Fitting a nanobody to a loop and helix on a PTS EIIA domain

A glycine-rich loop offers a binder mostly backbone, while a helix bearing hydrocarbon side chains and lysines is both greasy and charged. This site, on a PTS EIIA type-4 domain-containing protein from Solobacterium, put the two side by side. All structures and binding effects described here were computed, and none was measured.

Target sequence: MIPILIATHGGLAKAYFETAELLAGSITDVYTIGLYHEDSVDEFANSIEKIITDNEHLLIFVDILGGSPCISVAKNIKKGLDCECIVGINLPLFLEALTSRGSLQSARQLKEIILEFKDESILDLKKL

Starting nanobody: QVQLVESGGGSVQAGGSLRLSCAASGNTDNVYWMGWFRQAPGKEREGVAALFTLVDYPYYADSVKGRFTVSLDNAKNTVYLQMNSLKPEDTALYYCAAAEAVSDPNPLSARSKYYWGQGTQVTVSA

Structure prediction before any mutation:
């Protein structure tokens, strides 16, 4: 099972996990971490590094390019730690990751499938 | 604290080129965004270009796409703005900007907390 981390500002990561459990039932091999005002950015980054090192084939979602969650992940990738990262999350993308991950061998394969799906995940209703 | 010193401003005729430089000093170890804003007389300061330095990913205002290029020399902590095909409407005071992280998906927005330089004047004559 390809593990998934959602790393965001505030409660967003937890909300994605709870909403996915509402829709799909019990979910395993998913980690969430949120950065709040009172949190240490350094300890937040250290927690992300530990999750990356403890999990082979980790796929990560972060909320904002160049925000603190993104920076924390990018620094680990830059020093050679093995993970894949998508900048940006919505509920269809996360649910697609949960559905597809069981039949795949690597986070890279899963990432590529999710990125191909992204154009179907946000639509202009008036153009359909 | 981060200190930013711009250089390379000046006067040029329309169609000409200029290259701005901005040297960053002080506590730069955690600076991951660098870029350029500008302010014309009587107008609001607007974002021109920004660079997420960890992966060298640039953003440009629509008005400068294809004409301006932002780049970074990591060894010198210096961001550049290469300005080509200059127009009179590019006349402005150009500010270097730096940030540790952004909280806005548009880094050209002033809602993110940037450190600012003092600015360098660019004047483009018809």
């Amino acid at each position: 099972m390809i593990p998934i981390l959602i790393a965001t500002h505030g409660g967003l990561a937890k909300a994605y996990f709870e909403t996915a459990e509402l829709l799909a039932g019990s979910i395993t091999d998913v980690y969430t971490i949120g950065l709040y005002h009172e949190d240490s950015v350094d300890e937040f980054a250290n927690s992300i590094e530990k999750i990356i090192t403890d999990n082979e084939h980790l796929l990560i979602f972060v909320d904002i390019l160049g925000g603190s969650p993104c920076i924390s992940v990018a620094k680990n990738i830059k020093k050679g730690l093995d993970c894949e990262c998508i900048v940006g999350i919505n509920l269809p993308l996360f649910l697609e990751a949960l559905t597809s991950r069981g039949s795949l061998q690597s986070a890279r394969q899963l990432k590529e499938i999710i990125l191909e799906f992204k154009d179907e995940s946000i639509l202009d209703l008036k153009k359909l | 604290q981060v200190q930013l010193v711009e250089s390379g401003g000046g006067s040029v005729q329309a169609g000409g080129s200029l290259r701005l430089s901005c040297a960053a000093s002080g506590n730069t170890d955690n600076v991951y965004w660098m870029g350029w804003f500008r302010q014309a007389p009587g107008k609001e300061r607007e974002g021109v270009a920004a660079l997420f330095t960890l992966v060298d990913y640039p953003y440009y205002a629509d008005s400068v796409k294809g004409r301006f290029t932002v780049s970074l020399d990591n060894a010198k902590n210096t961001v550049y703005l290469q300005m080509n095909s200059l127009k009179p409407e590019d006349t402005a005071l150009y500010y270097c900007a730096a940030a540790e992280a952004v909280s806005d998906p548009n880094p050209l927005s002033a809602r993110s907390k940037y450190y600012w330089g003092q600015g360098t004047q660019v004047t483009v004559s018809a």

Numbering runs sequentially along each chain, without an antibody scheme. The target's loop spanned Ile64 to Gly67, followed by helical residues from Ser68 to Lys78; all other residues named belong to the binder.

Initially, Tyr32 in CDR1 and Leu54 in CDR2 lay against the helix, and Phe52 bridged helix and loop. Trp33, Tyr57 and Tyr59 met the loop, as did Ala101 and Val102 in CDR3. Each step mutated the best design so far, called the parent.

The first step changed phenylalanine 52 to leucine, leucine 54 to glutamine and alanine 101 to asparagine. The binder was then predicted to bind far less readily. Phe52 had covered the target's Leu65, Gly66, Cys70 and Ile71, Leu54 its Ile71, Ala74 and Lys75, and Ala101 its Gly67. The variant could not be placed reliably, so lost hydrophobic packing was only a plausible cause.

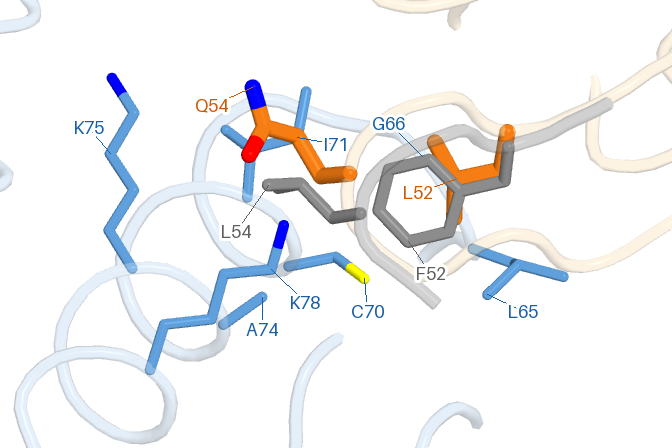
Phenylalanine 52 to leucine and leucine 54 to glutamine, with old side chains gray, new ones orange and target residues, including Leu65 and Ile71, blue. Here and below, any dashes link polar atoms that lie close in one sampled model; the description keeps to bonds found in a majority of the models.

With tyrosine 59 changed to alanine and proline 105 to methionine, predicted affinity fell. Tyr59 had rested on the target's Leu65 and Pro105 had grazed Ile64, but neither replacement made lasting contact. Val102 also lost its packing against Gly66, suggesting a looser fit along the loop.

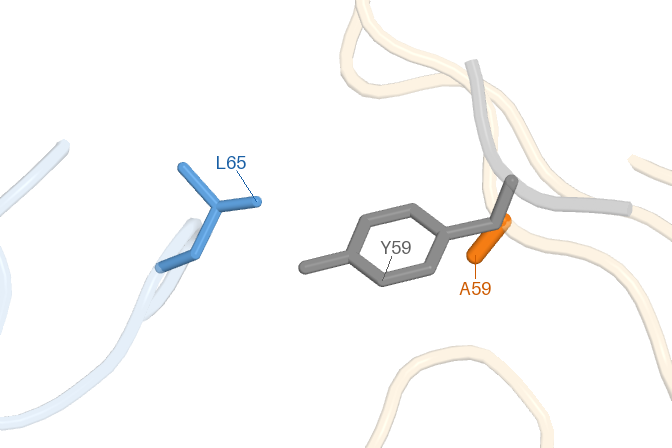
Tyrosine 59 to alanine, beside target Leu65.

Relative to the parent, mutating leucine 54 to valine and valine 102 to leucine weakened the modelled association. Val54 kept the target's Ala74 and a backbone hydrogen bond to Lys78, but was apparently too short to reach Ile71 and Lys75. Leu102 retained the backbone hydrogen bond with Gly66 without valine's packing there.

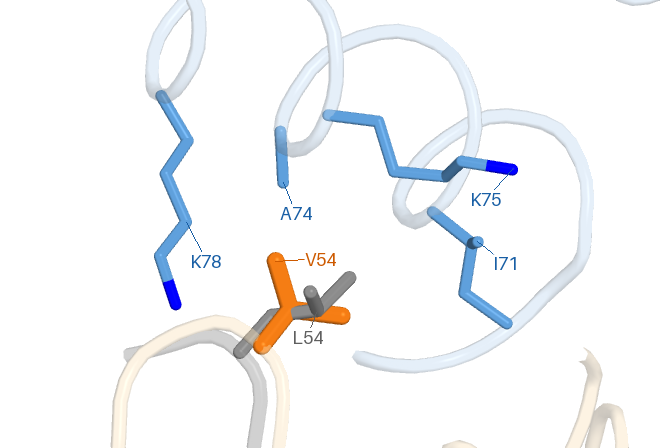
Leucine 54 to valine, with target Ile71, Ala74, Lys75 and Lys78.

The next step combined leucine 54 to valine, valine 102 to leucine and alanine 101 to aspartate. The predicted hold was far looser than the parent's. Only the aspartate distinguished this variant from the previous one, so it accounted for the extra loss, despite keeping the target's Gly67 and adding a hydrogen bond to Ser68. Stripping water from a carboxylate may have cost more than that bond repaid.

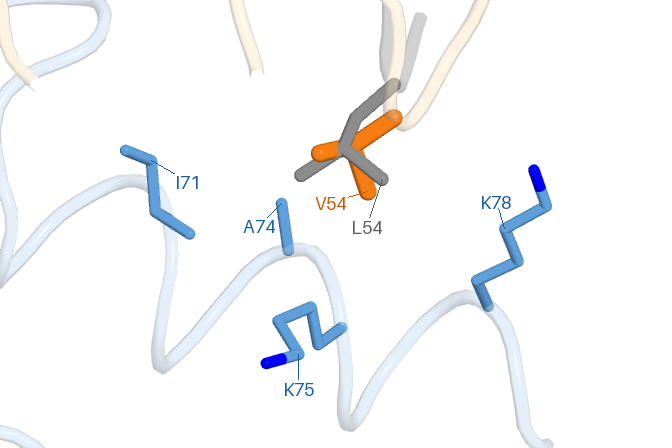
Leucine 54 to valine in this combination, near target Ile71, Ala74 and Lys78.

After phenylalanine 52 went to tyrosine and leucine 54 to serine, the binder was expected to bind far less readily. Both mutations put hydroxyls where hydrocarbon had met the target's Ile71 and its neighbours. Polar groups may have suited that patch poorly, though no dependable model of the complex emerged to show it.

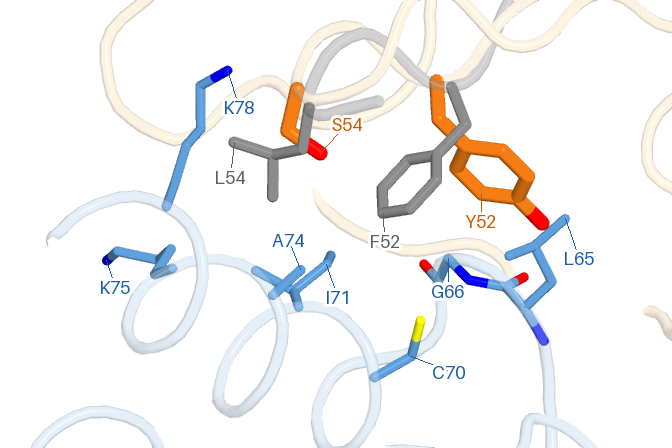
Phenylalanine 52 to tyrosine and leucine 54 to serine, overlaid on the parent's pose near target Leu65, Ile71 and Ala74.

When the binder carried valine 31 to isoleucine, valine 102 to leucine and proline 105 to alanine, its predicted affinity rose, and it became the parent. The contacts did not explain why. Position 31 still had no stable partner, Ala105 brushed the target's Ile64 as proline had, and Leu102 kept its backbone bond to Gly66 while losing the packing.

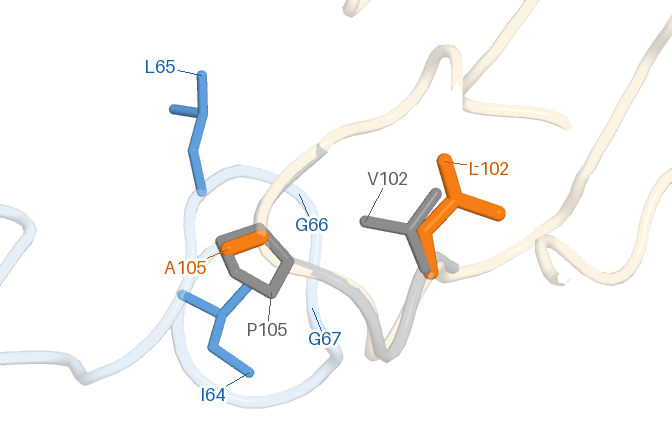
Valine 102 to leucine and proline 105 to alanine, along target Ile64 to Gly67.

Against this parent, tyrosine 57 to leucine, tyrosine 59 to tryptophan and serine 103 to lysine weakened the computed association. Positions 57 and 59 still leaned on the target's Leu65, position 103 still skimmed Ile64, and Phe52 even gained Ala74. These contacts left the loss unexplained.

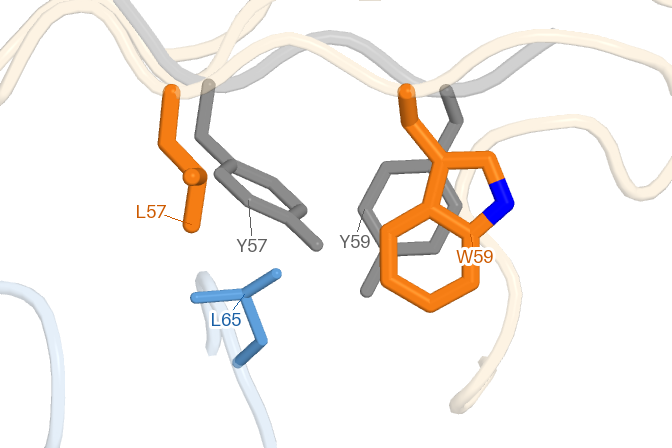
Tyrosine 57 to leucine and tyrosine 59 to tryptophan, around target Leu65.

Then came valine 55 to methionine and serine 112 to asparagine. The predicted hold was tighter, and both were carried forward. Where valine had made no consistent contact, the longer, flexible methionine reached the target's Ala74; position 112 stayed out of the interface. Leu102 now packed against Gly66, while Leu54 let go of Lys75 and Tyr59 of Leu65. Added hydrophobic cover on the helix was a likely benefit, but the mutations were never separated.

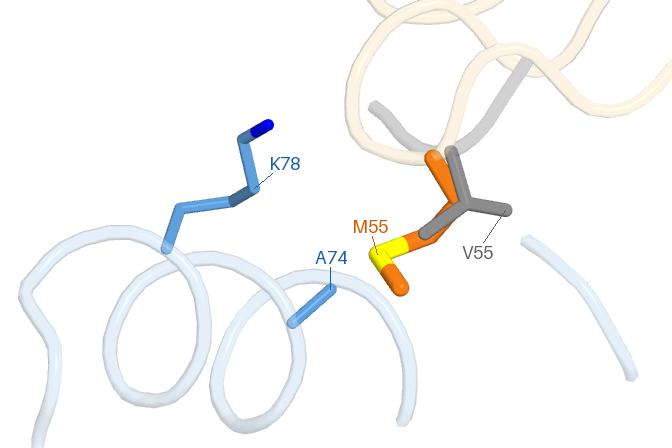
Valine 55 to methionine, with target Ala74 and Lys78.

Given tyrosine 32 to alanine and tryptophan 33 to glutamine, the binder was predicted to bind far less readily. Ala32 still touched the target's Ile71 but lacked tyrosine's packing and hydrogen bond with Lys75. Gln33 replaced neither tryptophan's cover of Leu65 and Gly66 nor its bond to the Gly66 backbone, and Ala101 slipped off Gly67. Each aromatic had offered a broad face plus a polar group, probably a good match for this mixed surface.

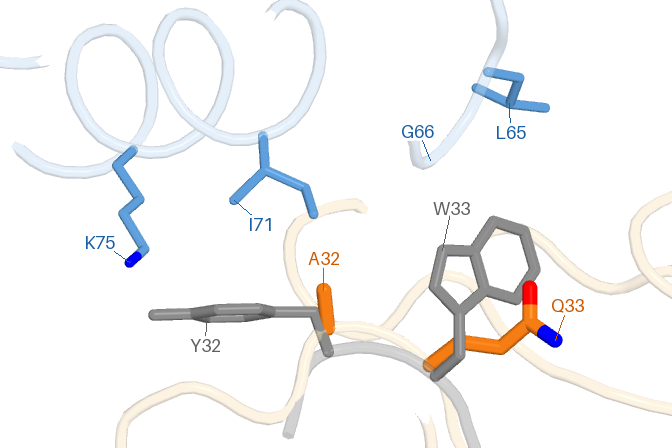
Tyrosine 32 to alanine and tryptophan 33 to glutamine, with target Leu65, Gly66, Ile71 and Lys75.

With alanine 101 changed to aspartate and proline 107 to leucine, computed affinity fell steeply. Asp101 traded packing on the target's Gly67 for a hydrogen bond to Ser68, and Leu107 reached Leu65, which proline had not. The aspartate was the likelier culprit, given its earlier penalty.

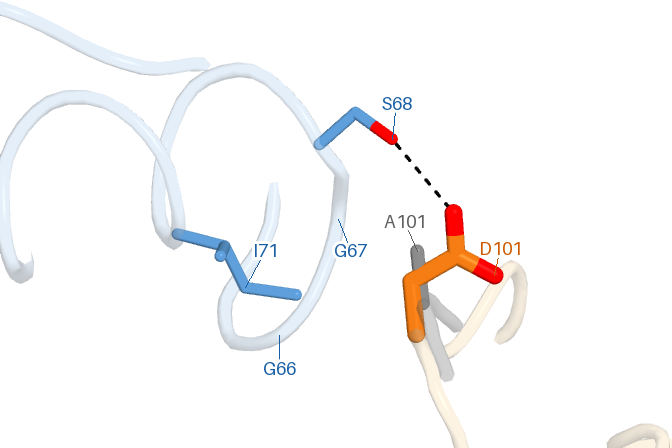
Alanine 101 to aspartate, among target Gly66, Gly67, Ser68 and Ile71.

Compared with the parent, serine 103 to aspartate and leucine 108 to phenylalanine left the predicted association about the same, and neither was kept. Position 103 lost a faint touch on the target's Ile64, and position 108 remained unengaged. Tyr59 regained Leu65 as Met55 lost Ala74, perhaps an even exchange.

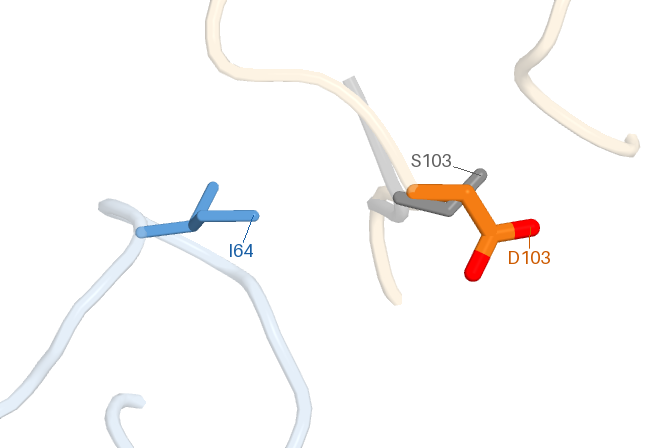
Serine 103 to aspartate, near target Ile64.

Next were leucine 54 to serine and proline 107 to glutamate. The modelled hold was far looser. Leu54 had sat against the target's Ile71 and Ala74, whereas Pro107 had no regular contact. As in the earlier variants with a polar residue at 54, no reliable binding arrangement was found, although the new charge might also have contributed.

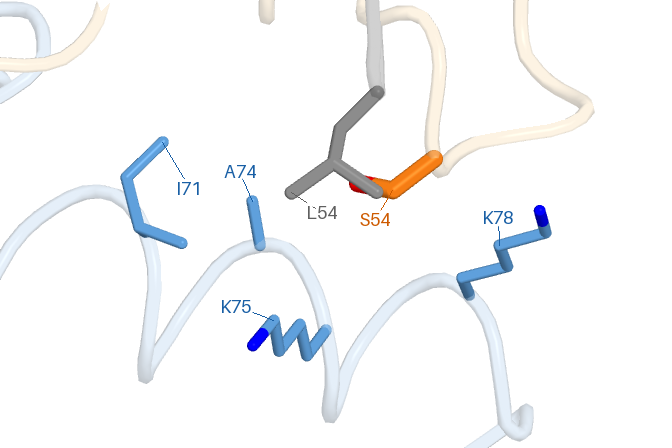
Leucine 54 to serine, with target Ile71, Ala74, Lys75 and Lys78.

Once phenylalanine 52 became tyrosine and tyrosine 57 became glutamine, the binder was expected to bind far less readily. In this parent, Phe52 spanned the target's Leu65, Gly66, Cys70, Ile71 and Ala74. Tyr52 kept only Ile71, suggesting little room for a hydroxyl. Gln57 lost Leu65, though Tyr59 returned to it, and Leu54 shifted from Ala74 to Lys75.

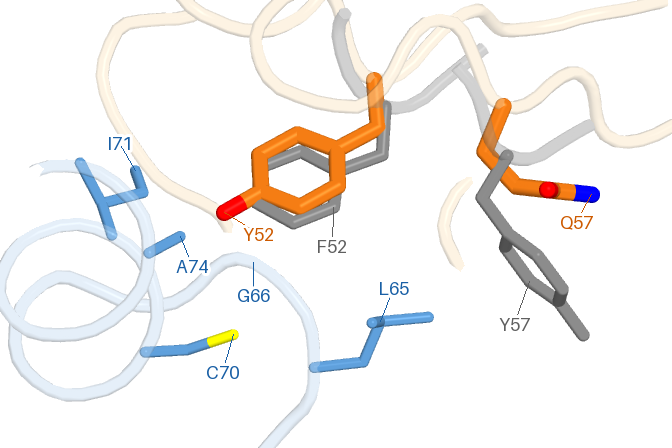
Phenylalanine 52 to tyrosine and tyrosine 57 to glutamine, near target Leu65, Cys70 and Ile71.

When the mutations were phenylalanine 52 to histidine and aspartate 104 to tyrosine, predicted affinity dropped sharply. Asp104 had only grazed the target's Ile64, while Phe52 had tied loop to helix. A smaller, more polar ring probably filled that role poorly, but the complex was too uncertain to reveal new contacts.

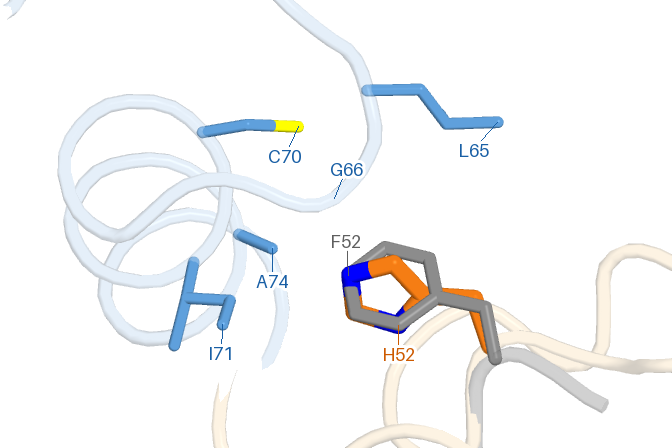
Phenylalanine 52 to histidine, with target Leu65, Gly66, Cys70, Ile71 and Ala74.

Relative to the parent, tyrosine 32 to histidine, leucine 102 to phenylalanine and proline 107 to serine greatly weakened the modelled association. His32 and Phe102 preserved their predecessors' contacts, Ser107 lightly met the target's Leu65, and Leu54 and Tyr59 recovered old contacts. However, Trp33 lost its hydrogen bond to the Gly66 backbone, which may explain part of the decline.

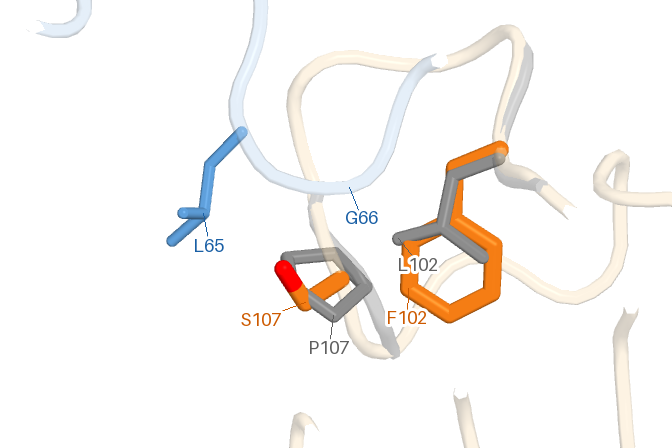
Leucine 102 to phenylalanine and proline 107 to serine, beside target Leu65 and Gly66.

Another step took phenylalanine 52 to leucine, leucine 102 to tyrosine and serine 103 to glycine. The predicted hold was much looser. Leu52 reached only the target's Leu65, and Tyr102 lay against Gly66 without the backbone hydrogen bond. Gly103, like serine, scarcely met Ile64. Losing both the bridge to the helix and a backbone anchor probably did the damage.

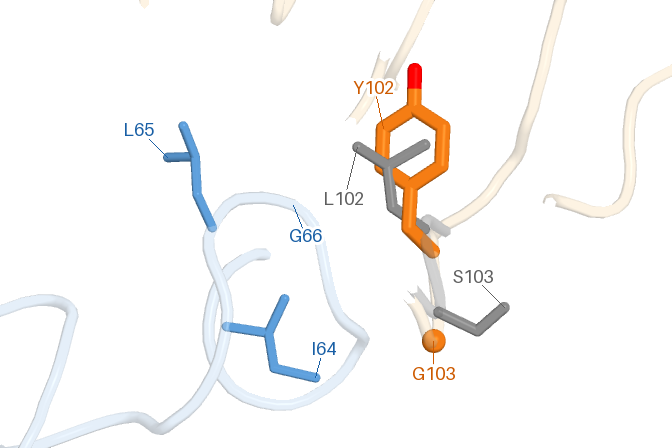
Leucine 102 to tyrosine and serine 103 to glycine, along target Ile64, Leu65 and Gly66.

The best design overall carried valine 31 to isoleucine, valine 55 to methionine, valine 102 to leucine, proline 105 to alanine and serine 112 to asparagine. It was predicted to bind far better than the starting nanobody, with a confidently modelled interface.

Final sequence: QVQLVESGGGSVQAGGSLRLSCAASGNTDNIYWMGWFRQAPGKEREGVAALFTLMDYPYYADSVKGRFTVSLDNAKNTVYLQMNSLKPEDTALYYCAAAEALSDANPLSARNKYYWGQGTQVTVSA

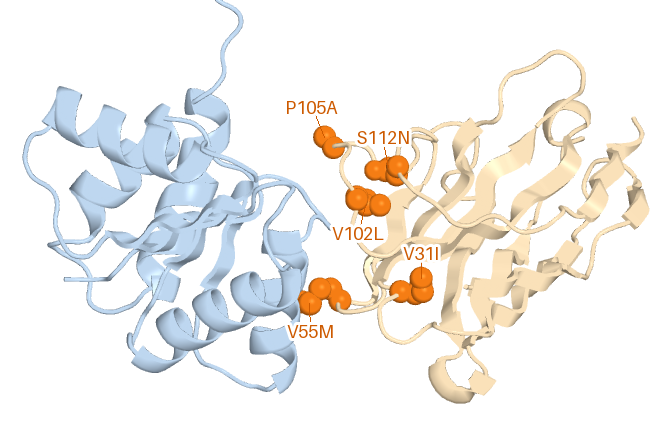
The final complex, with the target pale blue, the binder pale orange and mutated side chains as orange spheres.

For this target, the predictions favored phenylalanine at binder position 52 to bridge loop and helix, with leucine at 54 and methionine at 55 extending hydrophobic cover around the target's Ala74. They favored keeping Tyr32 against the target's Ile71 and Lys75, and Tyr57 against its Leu65. The glycine loop was best served by a small alanine at 101 and by hydrogen bonds to Gly66 from Trp33 and the backbone of Leu102. The clearest thing to avoid was aspartate at 101. On the evidence of combined mutations, the predictions also disfavored smaller or more polar residues at 52 and 54, aromatic rings at 102, and removing the aromatics at 32 and 33.